# Changing an antibody against ribonuclease P protein

The target was the ribonuclease P protein component from an Actinomycetes bacterium.

Target sequence: MLPRHNRIVEPGDFRQVVRRGDKRVTAHLIVYRCPSELVRVGVIVTAKCGNAVVRNTLRRRTRAITRTLIDGGSLTGDVIFRFRCEGSVPSFIELKSEIDDAVSAWSRP

Starting antibody Fv, with heavy (HC) and light (LC) chains each numbered sequentially: VH: EVQLQESGAELVRPGTSVKMSCKAAGYSIKDHFMGWVKQRPGHGLEWIGDILTGFGLINYNEKFKGKATLTADTSSSTAYMQLSSLTSEDSALYYCARTSERIKHAYAYWGQGTLVTVSA VL: DIVMTQSPASLSASVGETVTITCRASENINNYLTWYQQKQGKSPQLLVYNANSLAEGVPSRFSGSGSGTQFSLKINSLQPEDFGSYYCQHDYTSQLTFGTGTKLEIK

This is the structural model for those sequences.
């Protein structure tokens, strides 16, 4: 479970990260990051990904994976995980691998 | 390359609504910010808001919340703005604008403007 | 809201002169400043983004500078096609605002 203070909530905050952030594309995700004193995660899932149950599952899994990365200190700044949902929805293993890879690209000094 | 075609001029009565369109000929508006800007004759530019199509994100200038409603149809590459409860203060030239693929924080492409005249 | 104030409000200059237009932000906006040019009867056009980066096709006689709260647009060797209005805009927050505008008239 990801605490509320580690979540991007406001539409304007999403806009700024998408507009100004570094972008990385994976098999199932587009990942945006802005450096920040804050550590917050946003998840974008559209109707293309499925019904409400599927979308909430994707959000929950993403938040669980990123909680571990935040606690370990490897995820910093404002980061948005947008699901592409271009033909398939990622498995948990695929999702974890892709999130880990994207975050490691920005954890380096 | 990207050309934005706005709908034609509108002459409307106070208290009514108007909906204008902005079509990106030959290019998708998906995953780009489509913004709207007001210009009154002899005045400067005012940002109304923008919509990030494909994300479902809409951001308004606080001044225009309740006045303007932004929508988009990605299948037709068309963005829309509706203005409600029109007054003479809404008489203006309204531009749509789009960011580019490389520059997502500035409006690289602009429509020709839609003139709205509110007259009793 | 971050208030963007331009000076001068209007300016007359001769072809061949060099002019500088300023834009002041009411609070720090880093380098998140854009300049637009609007010729009479035309739509705005992007000139400069990120304070000092020229947009494609913009002549090298244009240059932007500044950061924080103070920004300038410099036009070297004015040409007849440079007359019109110039607007700065910030995108430091989700509440974008334009500057008050500068009208440049060529004599």
């Amino acid at each position: 479970m990801l605490p509320r203070h580690n979540r991007i909530v406001e539409p304007g905050d999403f806009r700024q990260v998408v507009r100004r952030g570094d972008k990385r594309v994976t098999a199932h995700l587009i990942v945006y990051r802005c450096p920040s004193e804050l550590v917050r995660v946003g998840v974008i899932v559209t109707a293309k990904c499925g019904n409400a149950v599927v979308r909430n599952t994707l959000r929950r899994r993403t938040r669980a994976i990123t909680r571990t990365l935040i606690d370990g200190g490897s995820l910093t700044g404002d980061v948005i995980f947008r699901f592409r949902c271009e033909g398939s929805v990622p498995s948990f293993i695929e999702l974890k691998s892709e999130i880990d890879d994207a975050v490691s690209a920005w954890s380096r000094p | 390359e990207v050309q934005l075609q706005e709908s034609g001029a509108e002459l409307v009565r106070p208290g009514t609504s108007v909906k204008m369109s902005c079509k990106a000929a030959g290019y998708s508006i998906k995953d780009h910010f489509m913004g709207w800007v007001k210009q009154r004759p002899g005045h400067g530019l005012e940002w109304i808001g923008d919509i990030l199509t494909g994300f479902g994100l809409i951001n308004y200038n606080e001044k225009f919340k309740g006045k303007a409603t932004l929508t988009a149809d990605t299948s037709s590459s068309t963005a829309y703005m509706q203005l409600s409860s029109l007054t003479s203060e809404d008489s203006a030239l309204y531009y749509c604008a789009r960011t580019s693929e490389r520059i997502k924080h500035a409006y690289a492409y602009w429509g020709q403007g839609t003139l709205v005249t509110v007259s009793a | 809201d971050i208030v963007m104030t331009q000076s001068p409000a209007s300016l007359s200059a001769s072809v061949g002169e060099t002019v500088t237009i300023t834009c002041r932000a009411s609070e720090n906006i880093n380098n998140y400043l854009t300049w637009y040019q609007q010729k009479q009867g035309k739509s705005p056009q992007l000139l400069v983004y990120n304070a000092n980066s020229l947009a494609e096709g913009v002549p090298s006689r244009f240059s932007g500078s500044g950061s924080g709260t103070q920004f300038s647009l410099k036009i070297n060797s004015l040409q007849p096609e440079d007359f019109g209005s110039y607007y700065c805009q910030h995108d430091y927050t989700s509440q974008l605002t334009f500057g008050t505008g500068t009208k440049l008239e060529i004599k």

All structures and effects on binding here are a prediction model's best guesses, not measurements.

## HC Asp31Tyr and LC Ala55Leu/Tyr92Lys

HC Asp31 formed a salt bridge with target Arg82, the LC Tyr92 backbone hydrogen-bonded to target Gln16, and LC Ala55 had no consistent contact. With all three changed, predicted binding held steady, and the starting design remained the current lead.

HC Tyr31 lay against target Ile30 and hydrogen-bonded to Arg82, while LC Lys92 only grazed target Gln16. Gains and losses may have cancelled.

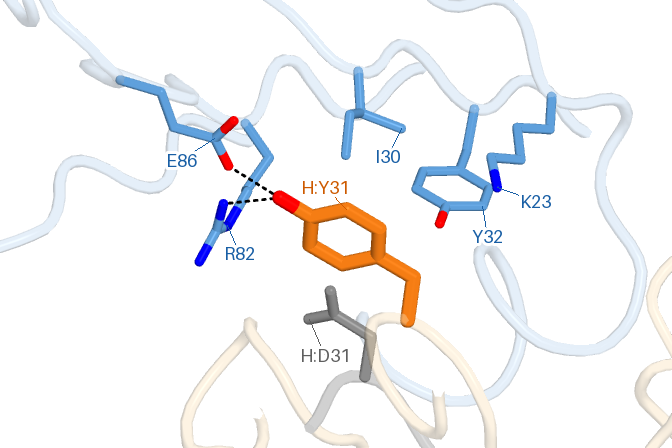
HC Asp31Tyr, with the old side chain gray, the new one orange, and target residues including Ile30 and Arg82 blue. Here and below, any dashes link polar atoms that lie close in one sampled model; a bond that most other predictions lack is treated as absent in the text.

## HC Asn59Arg

HC Asn59, in CDR-H2, rested against target Arg15. Bearing arginine here, the antibody was predicted to bind far less strongly.

No reliable bound structure emerged. A bulky guanidinium group may have been hard to fit beside the target's own arginine.

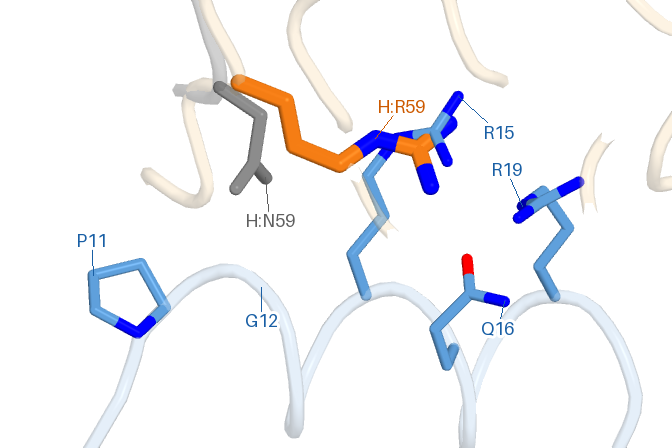
HC Asn59Arg laid onto the earlier design's pose, near target Pro11, Gly12 and Arg15.

## HC Asp31Leu and LC Ser94Thr/Leu96Lys

HC Asp31 paired with target Arg82, LC Ser94 touched target Gly12, and LC Leu96 skimmed target Arg15 and Arg19. This mutant's computed binding was far weaker than the current lead's.

The antibody could not be placed with confidence. Losing a salt bridge and adding a positive charge near the target's arginines were both plausible costs, but neither was tested alone.

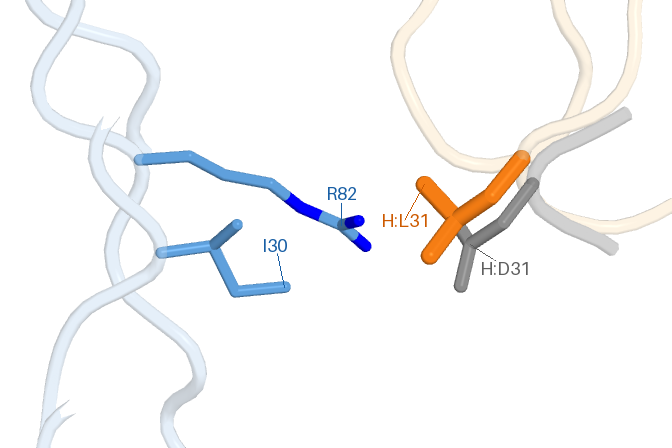
HC Asp31Leu laid onto the earlier design's pose, with target Ile30 and Arg82.

## HC Ala108Pro

HC Ala108, in CDR-H3, made no lasting contact with the target. The proline mutant showed essentially unchanged predicted binding and was not kept.

Proline also stayed clear of the target, which probably explains the tolerance, although contacts shifted elsewhere.

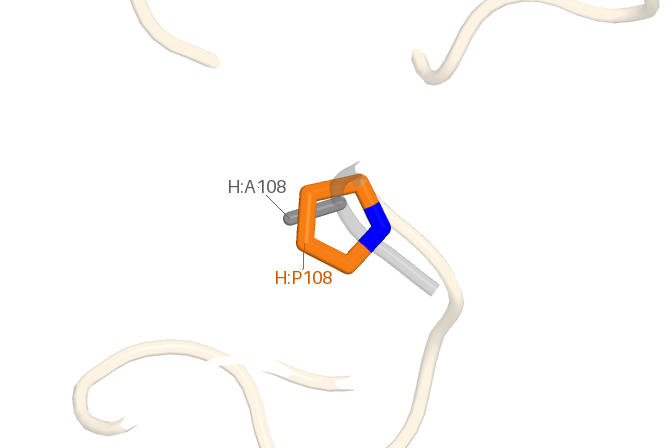
HC Ala108Pro, with no target residue close enough to draw.

## HC Phe33Trp and LC Asp91Tyr

HC Phe33 sat against Arg15, Val18 and Arg19 on a target helix, and LC Asp91 formed salt bridges with target Arg19 and Arg20. Carrying both changes, the antibody was expected to be a far weaker binder than the current lead.

Its placement became uncertain. Tyrosine removed the charge that complemented those arginines, and tryptophan may have crowded the helix. Either could have been responsible.

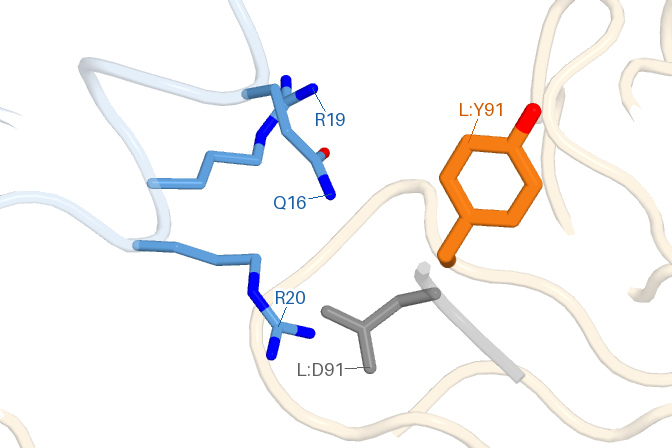
LC Asp91Tyr with target Gln16, Arg19 and Arg20.

## HC Lys104Arg

HC Lys104, in CDR-H3, sat near the like charge of target Lys23. With arginine in its place, modelled binding rose, and this mutant became the current lead.

HC Arg104 hydrogen-bonded to the backbone of target Val18 and Gly21 and leaned on Arg19. Since the charge was unchanged, the gain likely came from the guanidinium group, which can donate hydrogen bonds in several directions to carbonyls exposed at a helix's end.

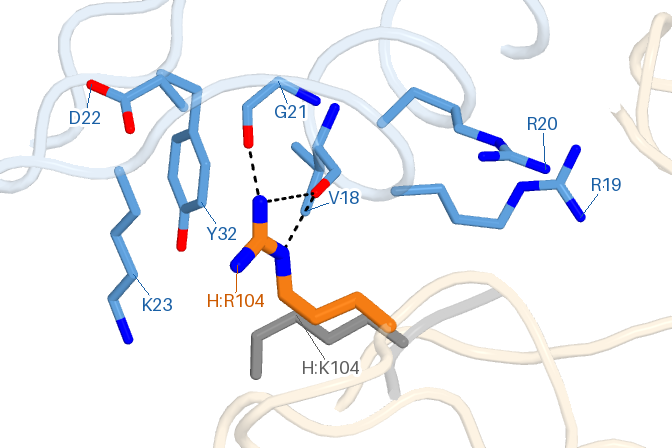
HC Lys104Arg with target Val18, Arg19, Gly21 and Lys23.

## HC Leu52Ile/Asn59Lys

In CDR-H2, Leu52 touched target Val18, and Asn59 touched target Arg15. Bearing both changes, the antibody was predicted to bind more strongly and became the current lead.

HC Lys59 stayed against target Arg15, now joined by HC Leu57, while HC Ile52 only brushed target Val18. These contacts did not clearly explain the gain or credit either change. Still, lysine's acceptance suggested that the earlier trouble with arginine at HC 59 involved more than charge.

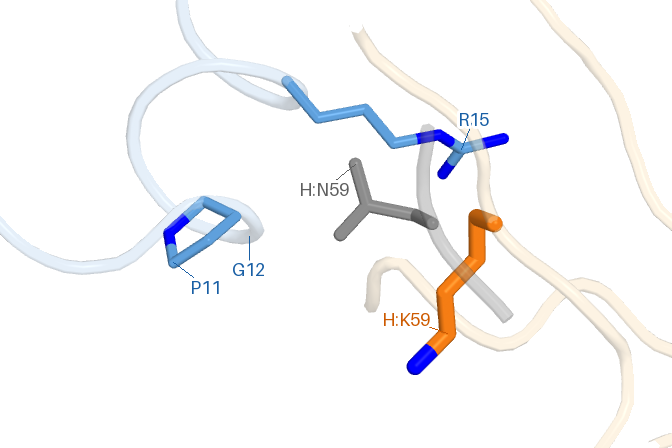
HC Asn59Lys with target Pro11, Gly12 and Arg15.

## LC Ser53Lys

LC Ser53, in CDR-L2, had no regular partner on the target. The lysine mutant's computed binding was on par with the current lead's, so serine stayed.

Lysine found no partner either, and its charge was presumably too remote to matter.

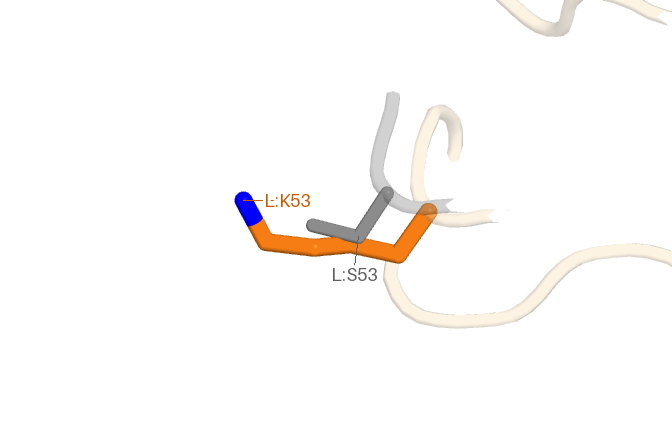
LC Ser53Lys, with no target residue within drawing range.

## HC Asp50Glu/Lys59Leu/Glu101Gln

HC Asp50 and Glu101 formed salt bridges with target Arg15 and Lys23, respectively, and HC Lys59 lay along target Arg15. The mutant showed poorer predicted binding and was dropped.

HC Glu50 bridged target Arg15 and Arg19, and HC Leu59 reached target Pro11. However, HC Gln101 hardly met target Lys23, and HC Phe55 left target Ile44. The lost charge pair was one plausible cause, though no change was isolated.

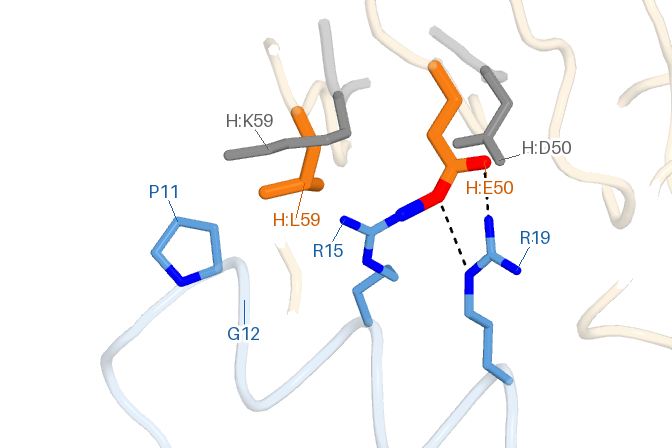
HC Asp50Glu/Lys59Leu with target Pro11, Arg15 and Arg19.

## LC Thr93Ile/Ser94Asn

In CDR-L3, Thr93 grazed target Gln16, and the Ser94 backbone hydrogen-bonded to target Arg15. Carrying both changes, the antibody was expected to bind much like the current lead, and neither was kept.

LC Asn94 touched target Gly12 and hydrogen-bonded to Arg15. Losses nearby may have offset this: LC Asp91 gave up its backbone bond to target Gln16, and LC Leu96 came away from target Arg19.

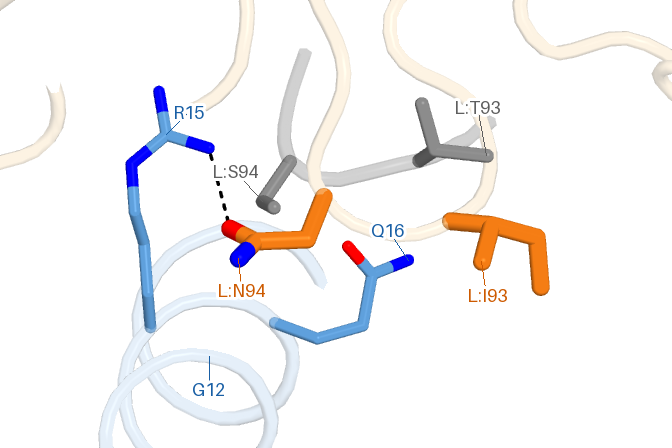
LC Thr93Ile/Ser94Asn with target Gly12, Arg15 and Gln16.

## HC His32Asp/Ile51Tyr/Phe55Val

HC His32 and Ile51 had no consistent contacts, while HC Phe55 lay against target Val18, Tyr32, Ile44 and Arg82. With all three changed, predicted binding rose, making this the current lead.

HC Val55 still met target Ile44 and Arg82, HC Tyr51 skimmed target Arg15, and HC Asp32 found no partner. HC Asp31 switched its salt bridge from target Arg82 to Lys23 and hydrogen-bonded to target Tyr32, while HC Lys30 escaped the like charges of target Lys48 and Arg82. The loops seemingly settled into a better fit, which could be credited only to the set.

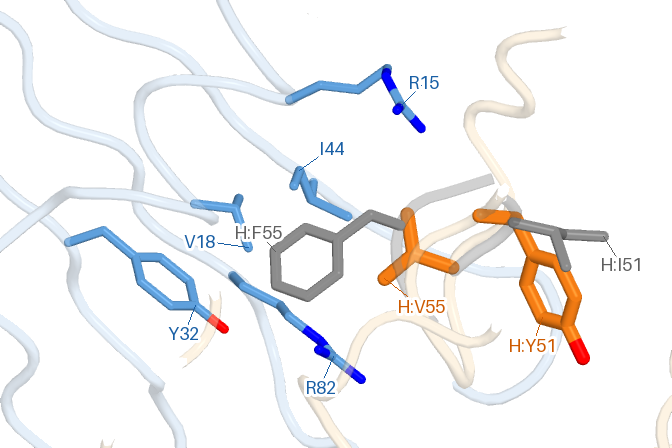
HC Ile51Tyr/Phe55Val with target Arg15, Val18, Tyr32, Ile44 and Arg82.

## HC Arg104His and LC Leu96Phe

HC Arg104 bonded to the backbone of target Val18 and Gly21 and rested on Arg19, Lys23 and Tyr32. LC Leu96 touched target Arg19. Bearing both changes, the antibody was predicted to bind less strongly.

HC His104 kept the bond to target Val18 but missed Gly21 and Tyr32, whereas LC Phe96 preserved leucine's contact. Histidine's shorter reach was the likelier cause, though it was not tested alone.

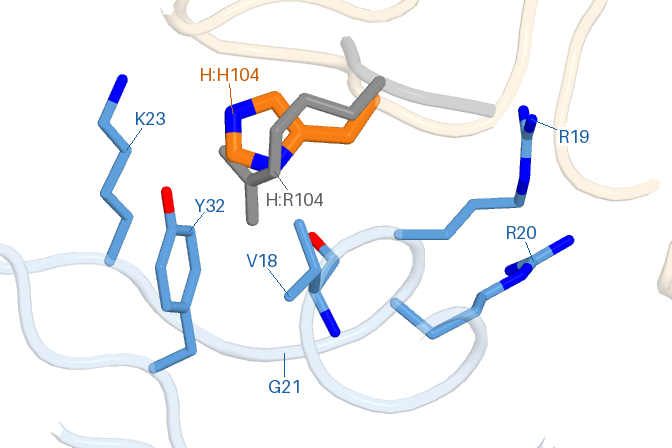
HC Arg104His with target Val18, Arg19, Gly21, Lys23 and Tyr32.

## HC His105Arg

HC His105, in CDR-H3, nestled against target Arg19 and Arg20. The arginine mutant's computed binding was weaker than the current lead's.

HC Arg105 retained only target Arg19, and neighbouring HC Arg104 lost its packing against target Arg19 and Tyr32. A long, positive side chain probably suited this spot less well than a compact, mostly neutral ring.

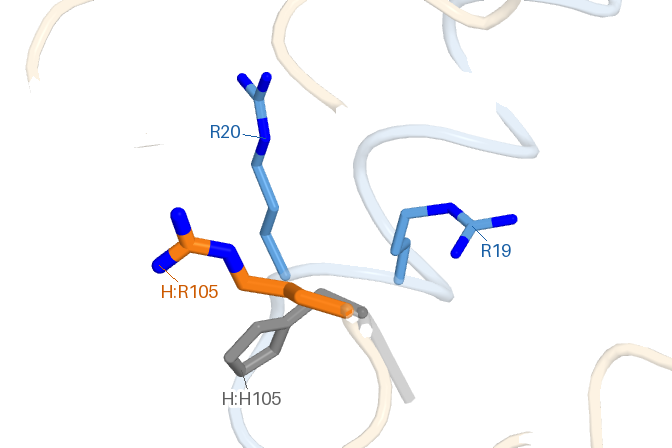
HC His105Arg with target Arg19 and Arg20.

## HC Asp50Glu and LC Tyr32Val/Ser94Thr

HC Asp50 formed salt bridges with target Arg15 and Arg19, LC Tyr32 lay against target Arg20, and LC Ser94 hydrogen-bonded to target Arg15. The mutant showed far poorer predicted binding.

There was no dependable structure to inspect. Valine may have left target Arg20 without its aromatic support, but both other changes had also appeared in weaker mutants, so the cause stayed open.

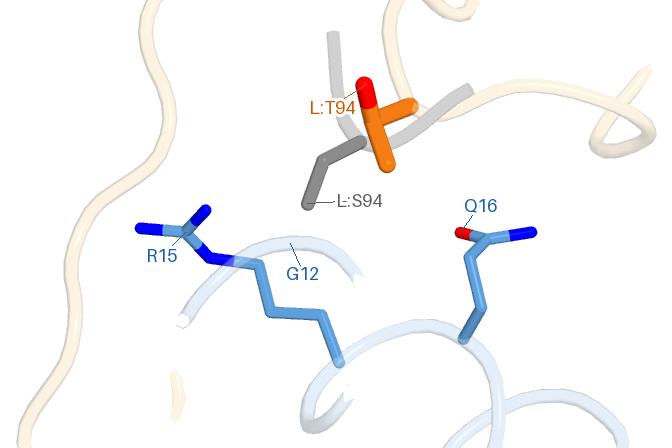
LC Ser94Thr with target Gly12, Arg15 and Gln16.

## HC Phe33Ile

HC Phe33, in CDR-H1, spanned target Arg15, Val18 and Arg19. Carrying isoleucine instead, the antibody was expected to be a weaker binder than the current lead.

HC Ile33 reached only target Arg19, and the backbones of HC Asp50 and Leu57 lost their bonds to target Arg15. The flat ring had likely both covered the helix and held that arginine in position.

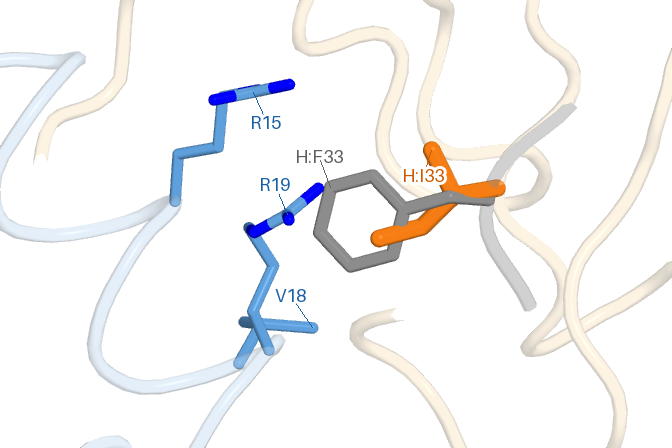
HC Phe33Ile with target Arg15, Val18 and Arg19.

## HC Ile52Arg

By this point, HC Ile52 fitted against target Arg15 and Val18. With arginine there, modelled binding dropped sharply.

No convincing complex was predicted. A long, charged side chain was probably a poor match for a snug, partly hydrophobic site beside target Arg15.

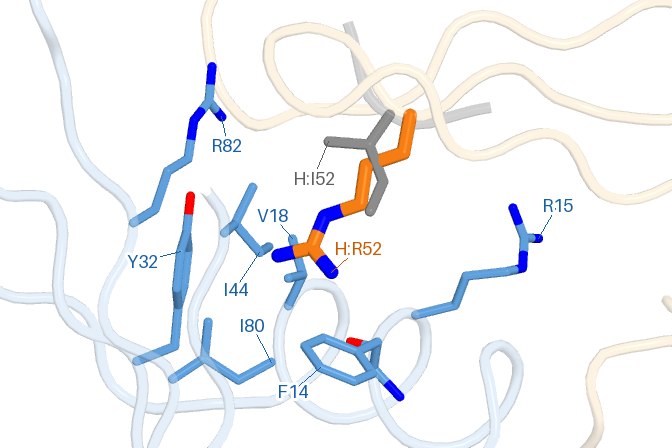
HC Ile52Arg laid onto the earlier design's pose, near target Phe14, Arg15, Val18 and Arg82.

## HC Ile58Thr

HC Ile58, in CDR-H2, made only glancing contact with target Arg15. Bearing threonine, the antibody was predicted to bind with about the same strength, and the current lead stood.

Threonine was equally peripheral, suggesting that this side chain contributed little to the interface.

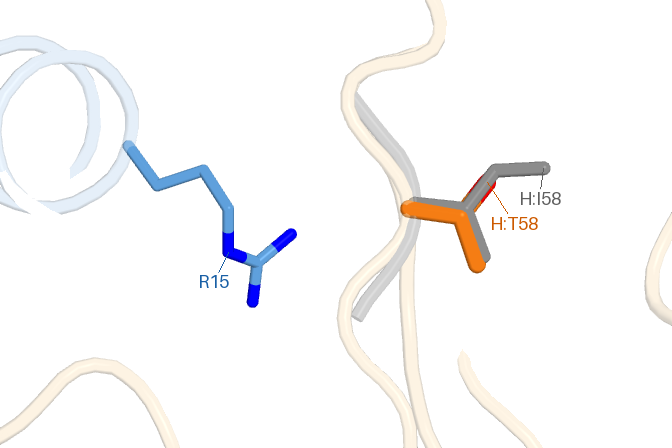
HC Ile58Thr with target Arg15.

## HC His32Asp/Ile51Tyr/Leu52Ile/Phe55Val/Asn59Lys/Lys104Arg

The best design overall combined these six changes with the original LC. It was predicted to bind far better than the starting antibody, with a confidently modelled interface.

Final sequence: VH: EVQLQESGAELVRPGTSVKMSCKAAGYSIKDDFMGWVKQRPGHGLEWIGDYITGVGLIKYNEKFKGKATLTADTSSSTAYMQLSSLTSEDSALYYCARTSERIRHAYAYWGQGTLVTVSA VL: DIVMTQSPASLSASVGETVTITCRASENINNYLTWYQQKQGKSPQLLVYNANSLAEGVPSRFSGSGSGTQFSLKINSLQPEDFGSYYCQHDYTSQLTFGTGTKLEIK

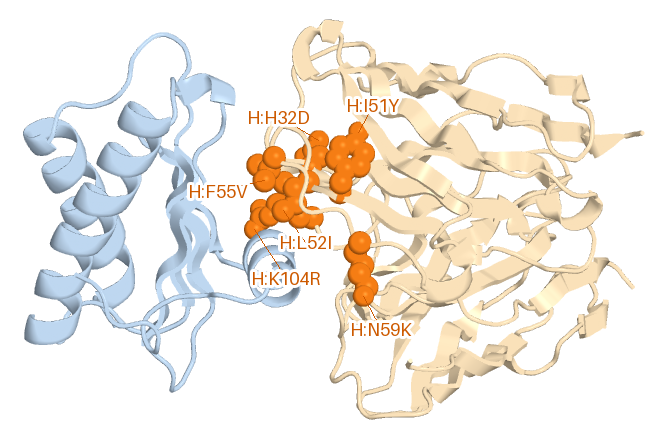
The whole final complex, with the target pale blue, the antibody pale orange, and side chains that differ from the start as orange spheres.

## What this target wants from a binder

The predictions favored surrounding the target's arginine-rich helix with acids and rings. HC Asp50 and LC Asp91 supplied countercharges for target Arg15, Arg19 and Arg20, while HC Phe33, HC His105 and LC Tyr32 gave those arginines surfaces to lie against. LC Ser94 added hydrogen bonds to target Arg15. The clearest evidence, from single changes, supported phenylalanine at HC 33, histidine at HC 105, and arginine at HC 104 to reach the backbone at the helix's end.

Around this core, the favored design placed aliphatic side chains at HC 52, 55 and 57, against target Val18, Ile44 and Phe14, respectively. It also had lysine at HC 59 and acids at HC 31 and 101 for target Lys23. These preferences were less certain, resting mostly on contacts and combined changes.

The predictions argued against arginine at HC 52, 59 or 105, where it would sit beside the target's own arginines. They also disfavored the combinations that removed the acid at LC 91 or HC 101, took the ring from LC 32, or put lysine at LC 96. Changes at the fringes, at HC 58, HC 108 and LC 53, made little predicted difference.